# Editing a minibinder against a phenylalanine--tRNA ligase domain

The target was the tRNA-binding domain of the phenylalanine--tRNA ligase beta subunit from Bordetella parapertussis.

Target sequence: APPFTGVVVARIVDIAPHPDADKLRVCQVDDGSGALLQIVCGAPNAAAGLTVPLARVGAELPGGMKIGVAKMRGVQSSGMLCSARELGLSQDHAGLLELPAALRPGTDIR

Starting binder: MFEKNGVELEKKGNKYIIKLNGKEVTLPLSAIKIKIIIKSDDDDDFEYSIEFLDVPDLDEFDSSEIQKIAYALAKYVLRERRKRQ

This is the structural model for those sequences.
């Protein structure tokens, strides 16, 4: 079985502070589907224009975790932006895994 | 006590006590709204959504830790529903 499923290339289109959580930001993310996804993210390197792995709702990550919809203080997060450690690719979890900008959103990361 | 992906979870009365990565939060049942859609008899074949109402102590967890807590809660609730069936 693959080490993870449901993870695609995505691009952060917009980023804003979470209105009620100082360490969180609210990202609008292009996953290639034709609509933006709202993702709450705490990674320090999250920025508009960044190409990153997105685990869609229903994705299964190493260790058997499944991604669901989470809403915190009125802000819904419909997926998770991933570090290399979260994908089982390395021990690096200092921030989001940065992918080459040439990759197209929606491309399966596997 | 229930454990999933490093999350330790225990229901005591009207609250969940949750530990992850050396941090602990207590969540009243009233602070959580959870929906589980069961897709098959496979324990891993379900979808879930969760809303955390005004729980400031969750601010100590990063977004991936919040997802781990959410999944652990969903698995716990699913397990408890299946015991009662």
């Amino acid at each position: 079985a693959p080490p993870f499923t449901g993870v695609v290339v995505a691009r952060i289109v917009d980023i804003a502070p979470h209105p009620d959580a100082d360490k969180l930001r609210v990202c609008q993310v292009d996953d290639g589907s034709g609509a933006l996804l709202q993702i709450v993210c705490g990674a320090p390197n999250a920025a508009a224009g960044l190409t990153v792995p997105l685990a869609r709702v229903g994705a299964e990550l190493p260790g058997g975790m499944k991604i669901g919809v989470a809403k915190m203080r009125g802000v819904q997060s419909s997926g998770m932006l991933c570090s290399a450690r979260e994908l089982g690719l390395s021990q690096d979890h200092a921030g989001l895994l940065e992918l080459p900008a040439a990759l197209r959103p929606g491309t399966d990361i596997r | 006590m229930f454990e999933k992906n490093g999350v330790e979870l225990e229901k005591k009365g009207n609250k969940y006590i949750i530990k992850l990565n050396g941090k602990e939060v207590t969540l009243p049942l009233s602070a959580i709204k959870i929906k589980i859609i069961i897709k098959s008899d496979d324990d891993d074949d379900f979808e879930y959504s969760i809303e955390f109402l005004d729980v400031p102590d969750l601010d100590e967890f990063d977004s991936s830790e919040i997802q781990k807590i959410a999944y652990a809660l969903a698995k716990y609730v699913l397990r408890e529903r299946r015991k009662r069936q």

All structures and binding outcomes here were computed, and none was checked by experiment.

## Trial 1: Y48M/F52I

Binder Y48 lay against target K66, I67 and G68, hydrogen-bonding to the K66 and G68 backbone; F52, on the same strand, paired with the backbone of target K71 and R73. The edits were predicted to weaken binding. M48 kept only G68 packing and a backbone bond to target V69, while I52 lost the R73 bond. Both ends of the strand had probably loosened.

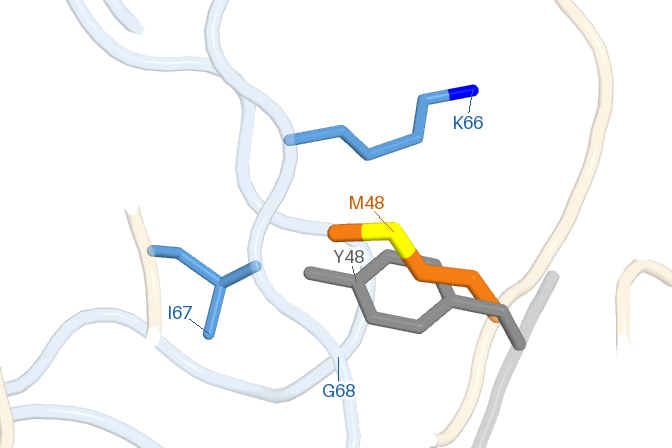
Y48M beside target K66, I67 and G68, with the old side chain gray, the new one orange and target residues blue. Here and below, any dashes link polar atoms that lie close in one sampled model; the discussion ignores those that don't recur across predictions.

## Trial 2: S49F/Q67M

The binder's strand residue S49 touched target V69, and its helix residue Q67 touched target I67 and M80. Predicted binding strengthened, making this the baseline. F49 reached target V69, K71 and Q76, while M67 traded I67 for target A70. Added nonpolar packing plausibly helped, though neither edit was tested alone.

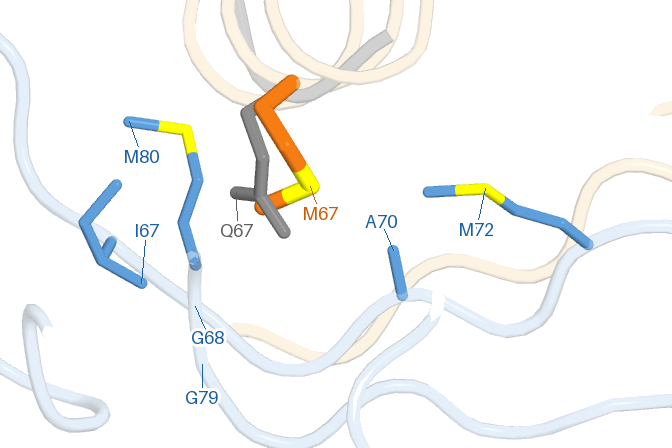
Q67M among target I67, A70, M72 and M80.

## Trial 3: Y48W/L73I

Binder Y48 held target K66 through V69, whereas helix residue L73 had no lasting contact. Modelled binding hardly changed, so the baseline stayed. W48 gave up the G68 hydrogen bond but kept the one to K66, suggesting that another aromatic hydrogen-bond donor could replace tyrosine.

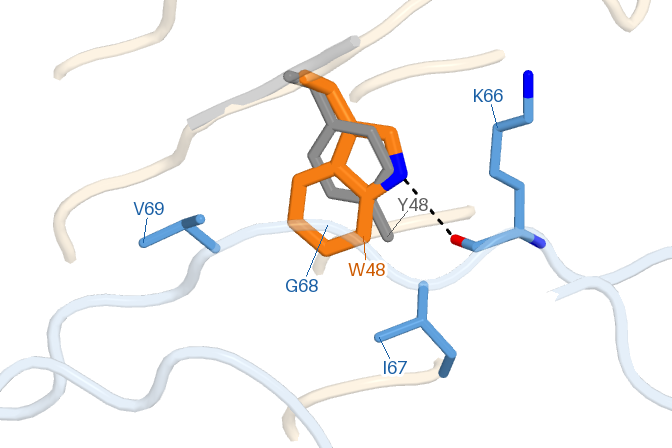
Y48W alongside target K66 through V69.

## Trial 4: Y48A/E51Y

Binder Y48 covered target K66 through G68, and E51 rested on target K71. This pair was predicted to weaken binding sharply. No reliable bound structure emerged, so new contacts could not be read. Reducing the broadly packed ring at 48 to a methyl group was a likely cause.

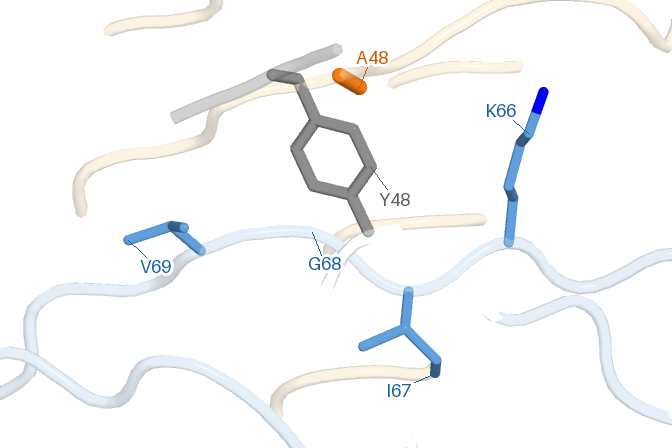
Y48A with target K66 through V69.

## Trial 5: P56E/D59E

In the binder's first helix, P56 grazed target R73 and D59 formed a salt bridge with it. The prediction was essentially unchanged, and neither edit was kept. E56 took over the bridge while E59 only brushed target K23. Apparently either position could supply the negative charge.

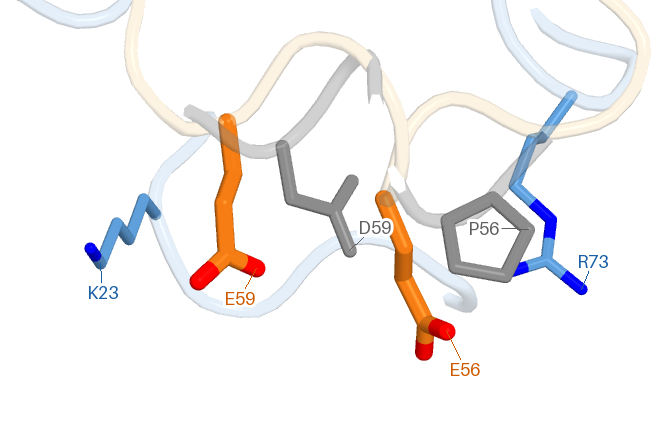
P56E/D59E near target K23 and R73.

## Trial 6: F49L/I50L

Binder F49 spanned target V69, K71 and Q76; I50 touched target A70 and paired with the V69 and K71 backbone. Binding weakened in the prediction. L49 reached only V69, and L50 kept the pairing but lost A70. Lost packing may have mattered, as may replacing a beta-branched residue well suited to strands.

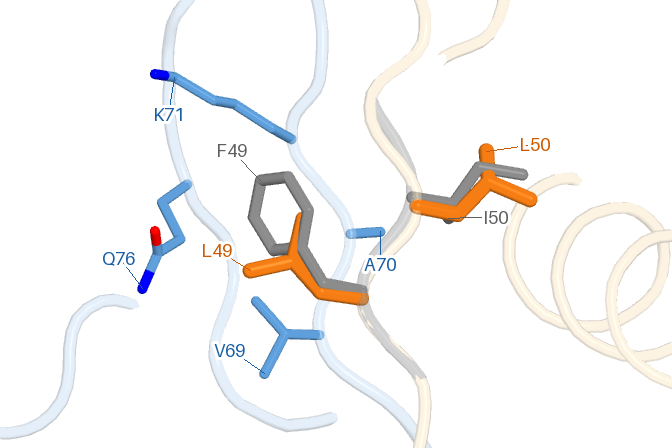
F49L/I50L against target V69, A70, K71 and Q76.

## Trial 7: Y48F/D59H/K68E

Binder Y48 bonded to the backbone of target K66 and G68, D59 bridged to target R73, and K68 leaned on target M65. Together the edits were predicted to weaken binding. F48, lacking the hydroxyl, lost both bonds, H59 lost the salt bridge, and E68 put negative charge near target E86. Any of these could have contributed.

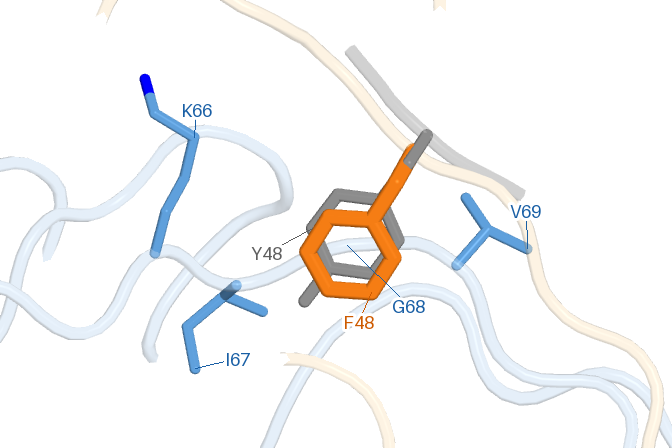
Y48F next to target K66 through V69.

## Trial 8: F52R/Y71L

Binder F52 paired with target K71 and R73, while helix residue Y71 covered target G64 through K66 and bonded to the G64 backbone. Computed binding became far weaker, and the binder could not be placed with confidence. Leucine cannot supply tyrosine's hydrogen bond, and arginine may have been repelled by the target's basic residues.

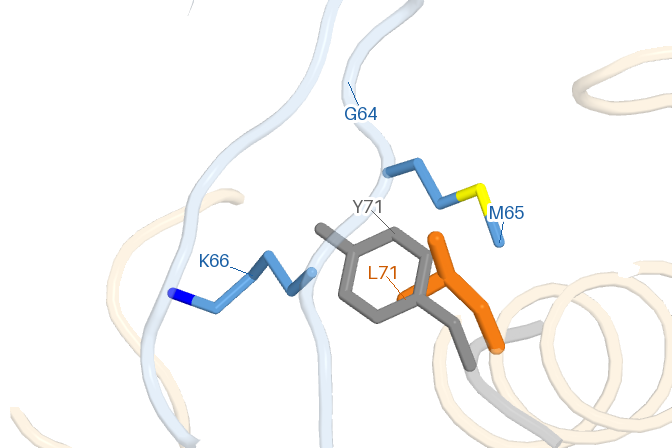
Y71L with target G64, M65 and K66.

## Trial 9: F49N/K68V

Binder F49 contacted target V69, K71 and Q76, and K68 contacted target M65. Predicted binding held about level, leaving the baseline in place. N49 retained only V69, and V68 still met M65. The ring's extra reach therefore seemed dispensable, hinting that I50L mattered in trial 6, although K68V could have masked a loss here.

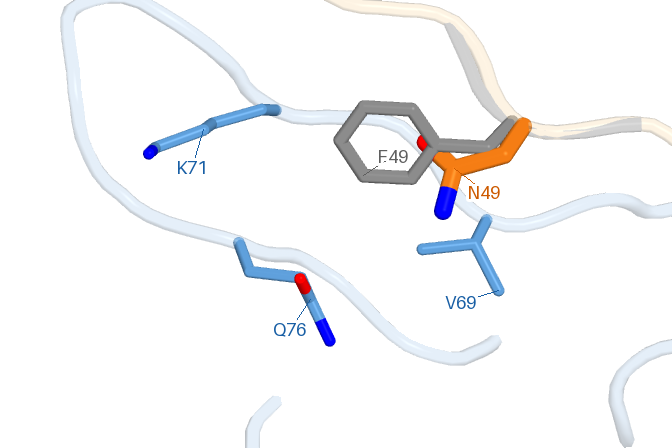
F49N facing target V69, K71 and Q76.

## Trial 10: E51Y/D59T

Binder E51 lay against target K71, and D59 paired with the charge of target R73. The edits weakened predicted binding. Y51 still touched K71, but T59 merely skimmed target D20, A21 and K23. Binder F52 also lost its backbone bond to R73, so a looser hold on that arginine was a plausible explanation.

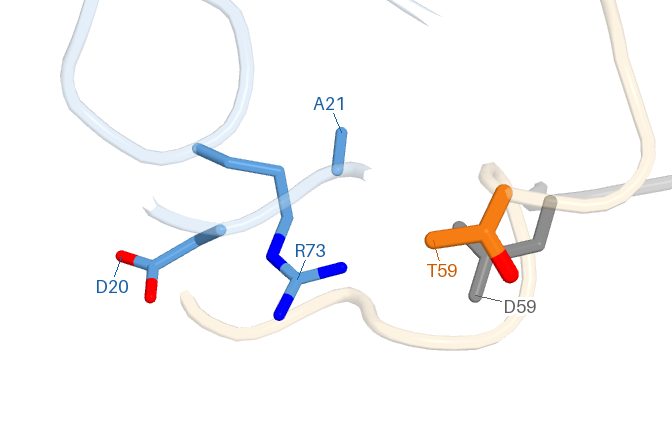
D59T near target D20, A21 and R73.

## Trial 11: D44N/S63A

The backbone of binder loop residue D44 bonded to target K66; helix residue S63 touched target C41 and bonded to the G42 backbone. This combination was predicted to strengthen binding and became the baseline. N44 added hydrogen bonds to target E60 and the G64 backbone, while A63 kept only C41. A neutral amide probably suited E60 better than another acid, though the credit could not be divided.

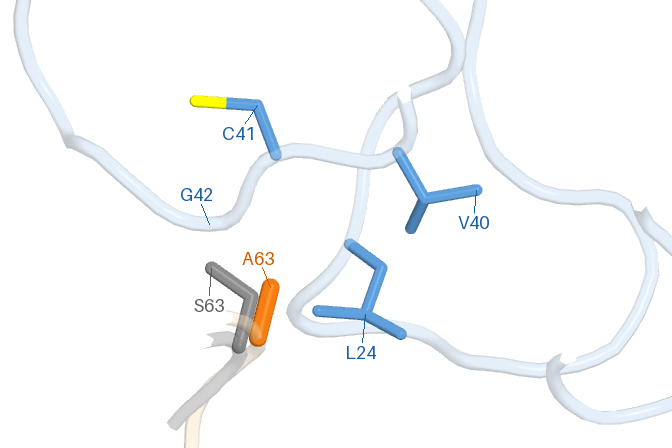
S63A beside target L24, V40, C41 and G42.

## Trial 12: N5I/Y48G/S64H

Binder loop residue N5 bonded to the backbone of target G63, Y48 held target K66 through V69, and S64 bonded to target E86. A large drop in predicted binding followed. I5 found target M65 and H64 kept a bond to E86, but G48 retained only backbone pairing with V69. As in trial 4, the missing ring was the leading suspect.

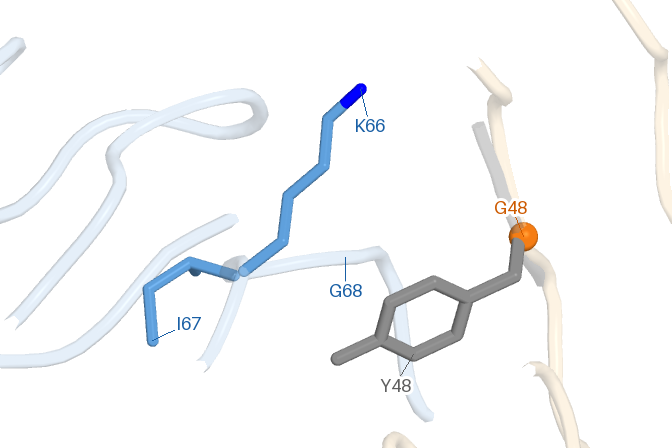
Y48G by target K66, I67 and G68.

## Trial 13: N5M/Y48W/D57G

Binder N5 bonded to target G63, Y48 sat along target K66 through V69, and D57 had no stable contact. Modelled binding strengthened, and all three edits entered the baseline. M5 settled against target G63 and M65; W48 covered I67 through V69 and kept the K66 bond; G57 stayed off the interface. Since Y48W had appeared in a neutral trial, methionine's packing was an attractive but unproven explanation.

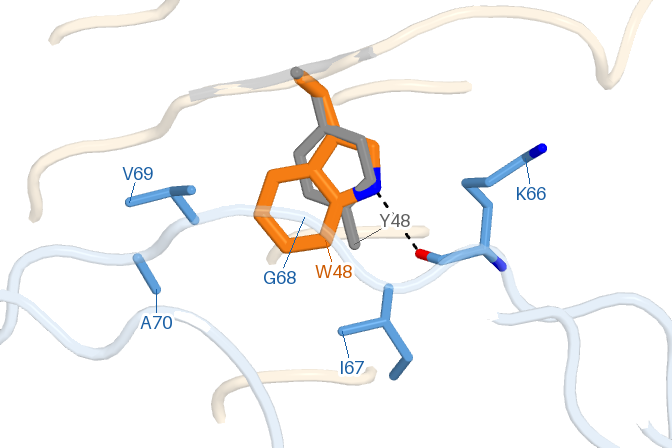
Y48W along target K66 through A70.

## Trial 14: I50R/E51D/I66H

Binder I50 paired with target V69 and K71, E51 touched K71, and helix residue I66 met target M72. Binding was predicted to weaken greatly, with no dependable bound arrangement. Replacing two isoleucines with charged or polar residues may have disrupted packing where the binder's strand and helix met the target.

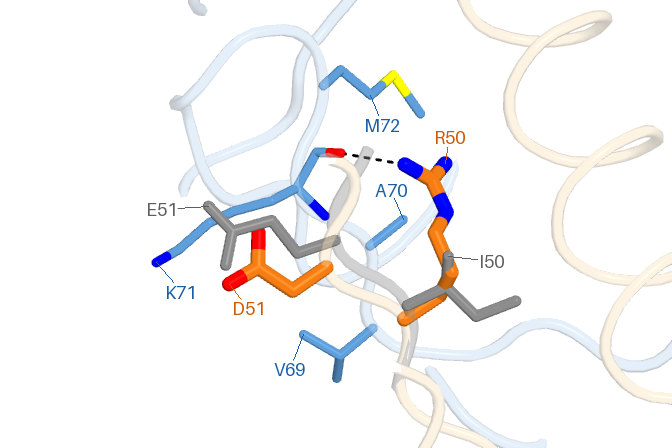
I50R/E51D with target V69 through M72.

## Trial 15: M5N/P56K/A63S

Binder M5 rested on target G63 and M65, P56 grazed target R73, and A63 touched target C41. The prediction showed weaker binding. N5 and S63 recovered their original hydrogen bonds, but the packing at position 5 and binder D59's bridge to R73 disappeared. K56 only brushed R73, yet its positive charge may have disturbed that bridge.

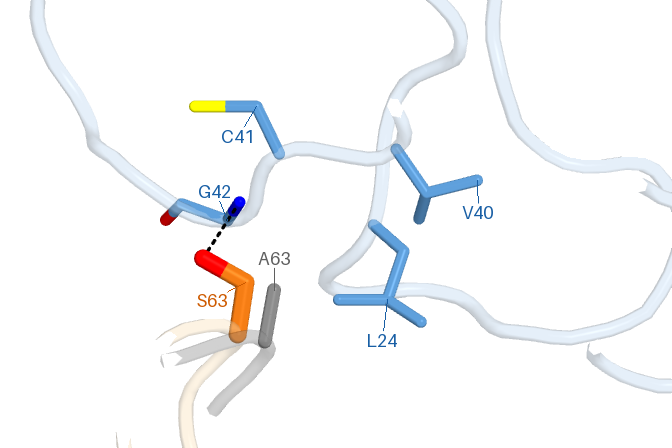
A63S beside target L24, V40, C41 and G42.

## Trial 16: I50R/F52N

Binder I50 and F52 made backbone bonds along target V69, K71 and R73. Predicted binding fell steeply, and no trustworthy complex was obtained. Backbone bonds alone could not explain this sensitivity to side chains; the hydrophobic originals perhaps held the strand in position.

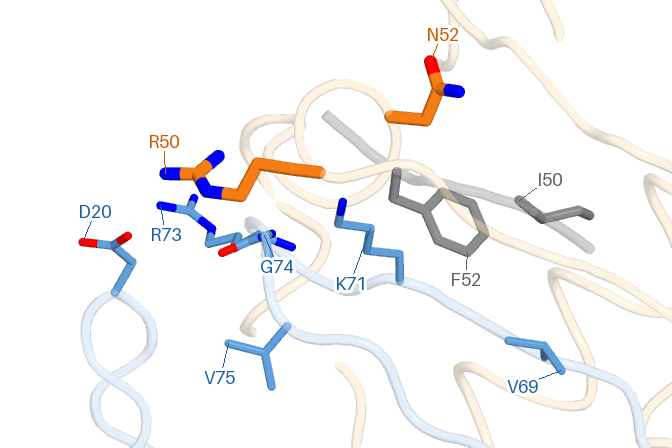
I50R/F52N laid onto the baseline's pose, near target V69, K71 and R73.

## The final design and what the target favors

The best design came from trial 13 and carried N5M/D44N/Y48W/S49F/D57G/S63A/Q67M. It was predicted to bind far more strongly than the start, with a confidently modelled interface.

Final binder: MFEKMGVELEKKGNKYIIKLNGKEVTLPLSAIKIKIIIKSDDDNDFEWFIEFLDVPGLDEFDASEIMKIAYALAKYVLRERRKRQ

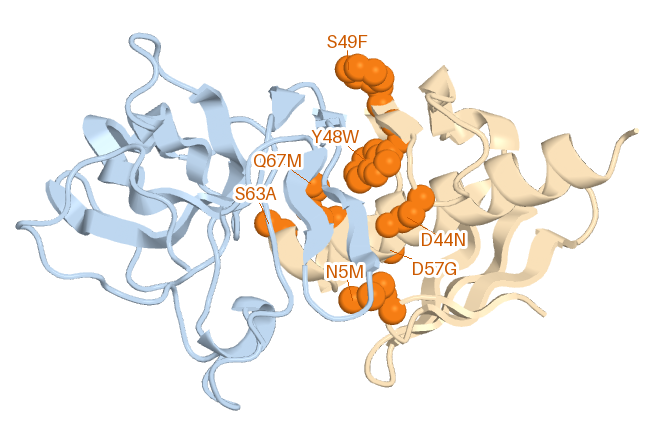
The final complex, with the target pale blue, the binder pale orange and side chains differing from the start as orange spheres.

The predictions favored a binder strand, positions 48 to 52, paired with the backbone of target V69, K71 and R73. Position 48 did best as tyrosine or tryptophan, rings able to donate a hydrogen bond to target K66's backbone. Binder I50 and F52 were best left alone, while 49 was more tolerant. An acid at binder 59 or 56, alongside D54, suited target R73.

Around that strand, the favored binder placed M5 on target M65, A63 on C41, and I66 and M67 on M72, with binder N44 and Y71 bonding to target G64's backbone. Because edits always came in groups, these preferences remained inferences. The predictions argued against small residues at binder 48, charged or polar replacements at 50 and 52, and losing a salt bridge to target R73.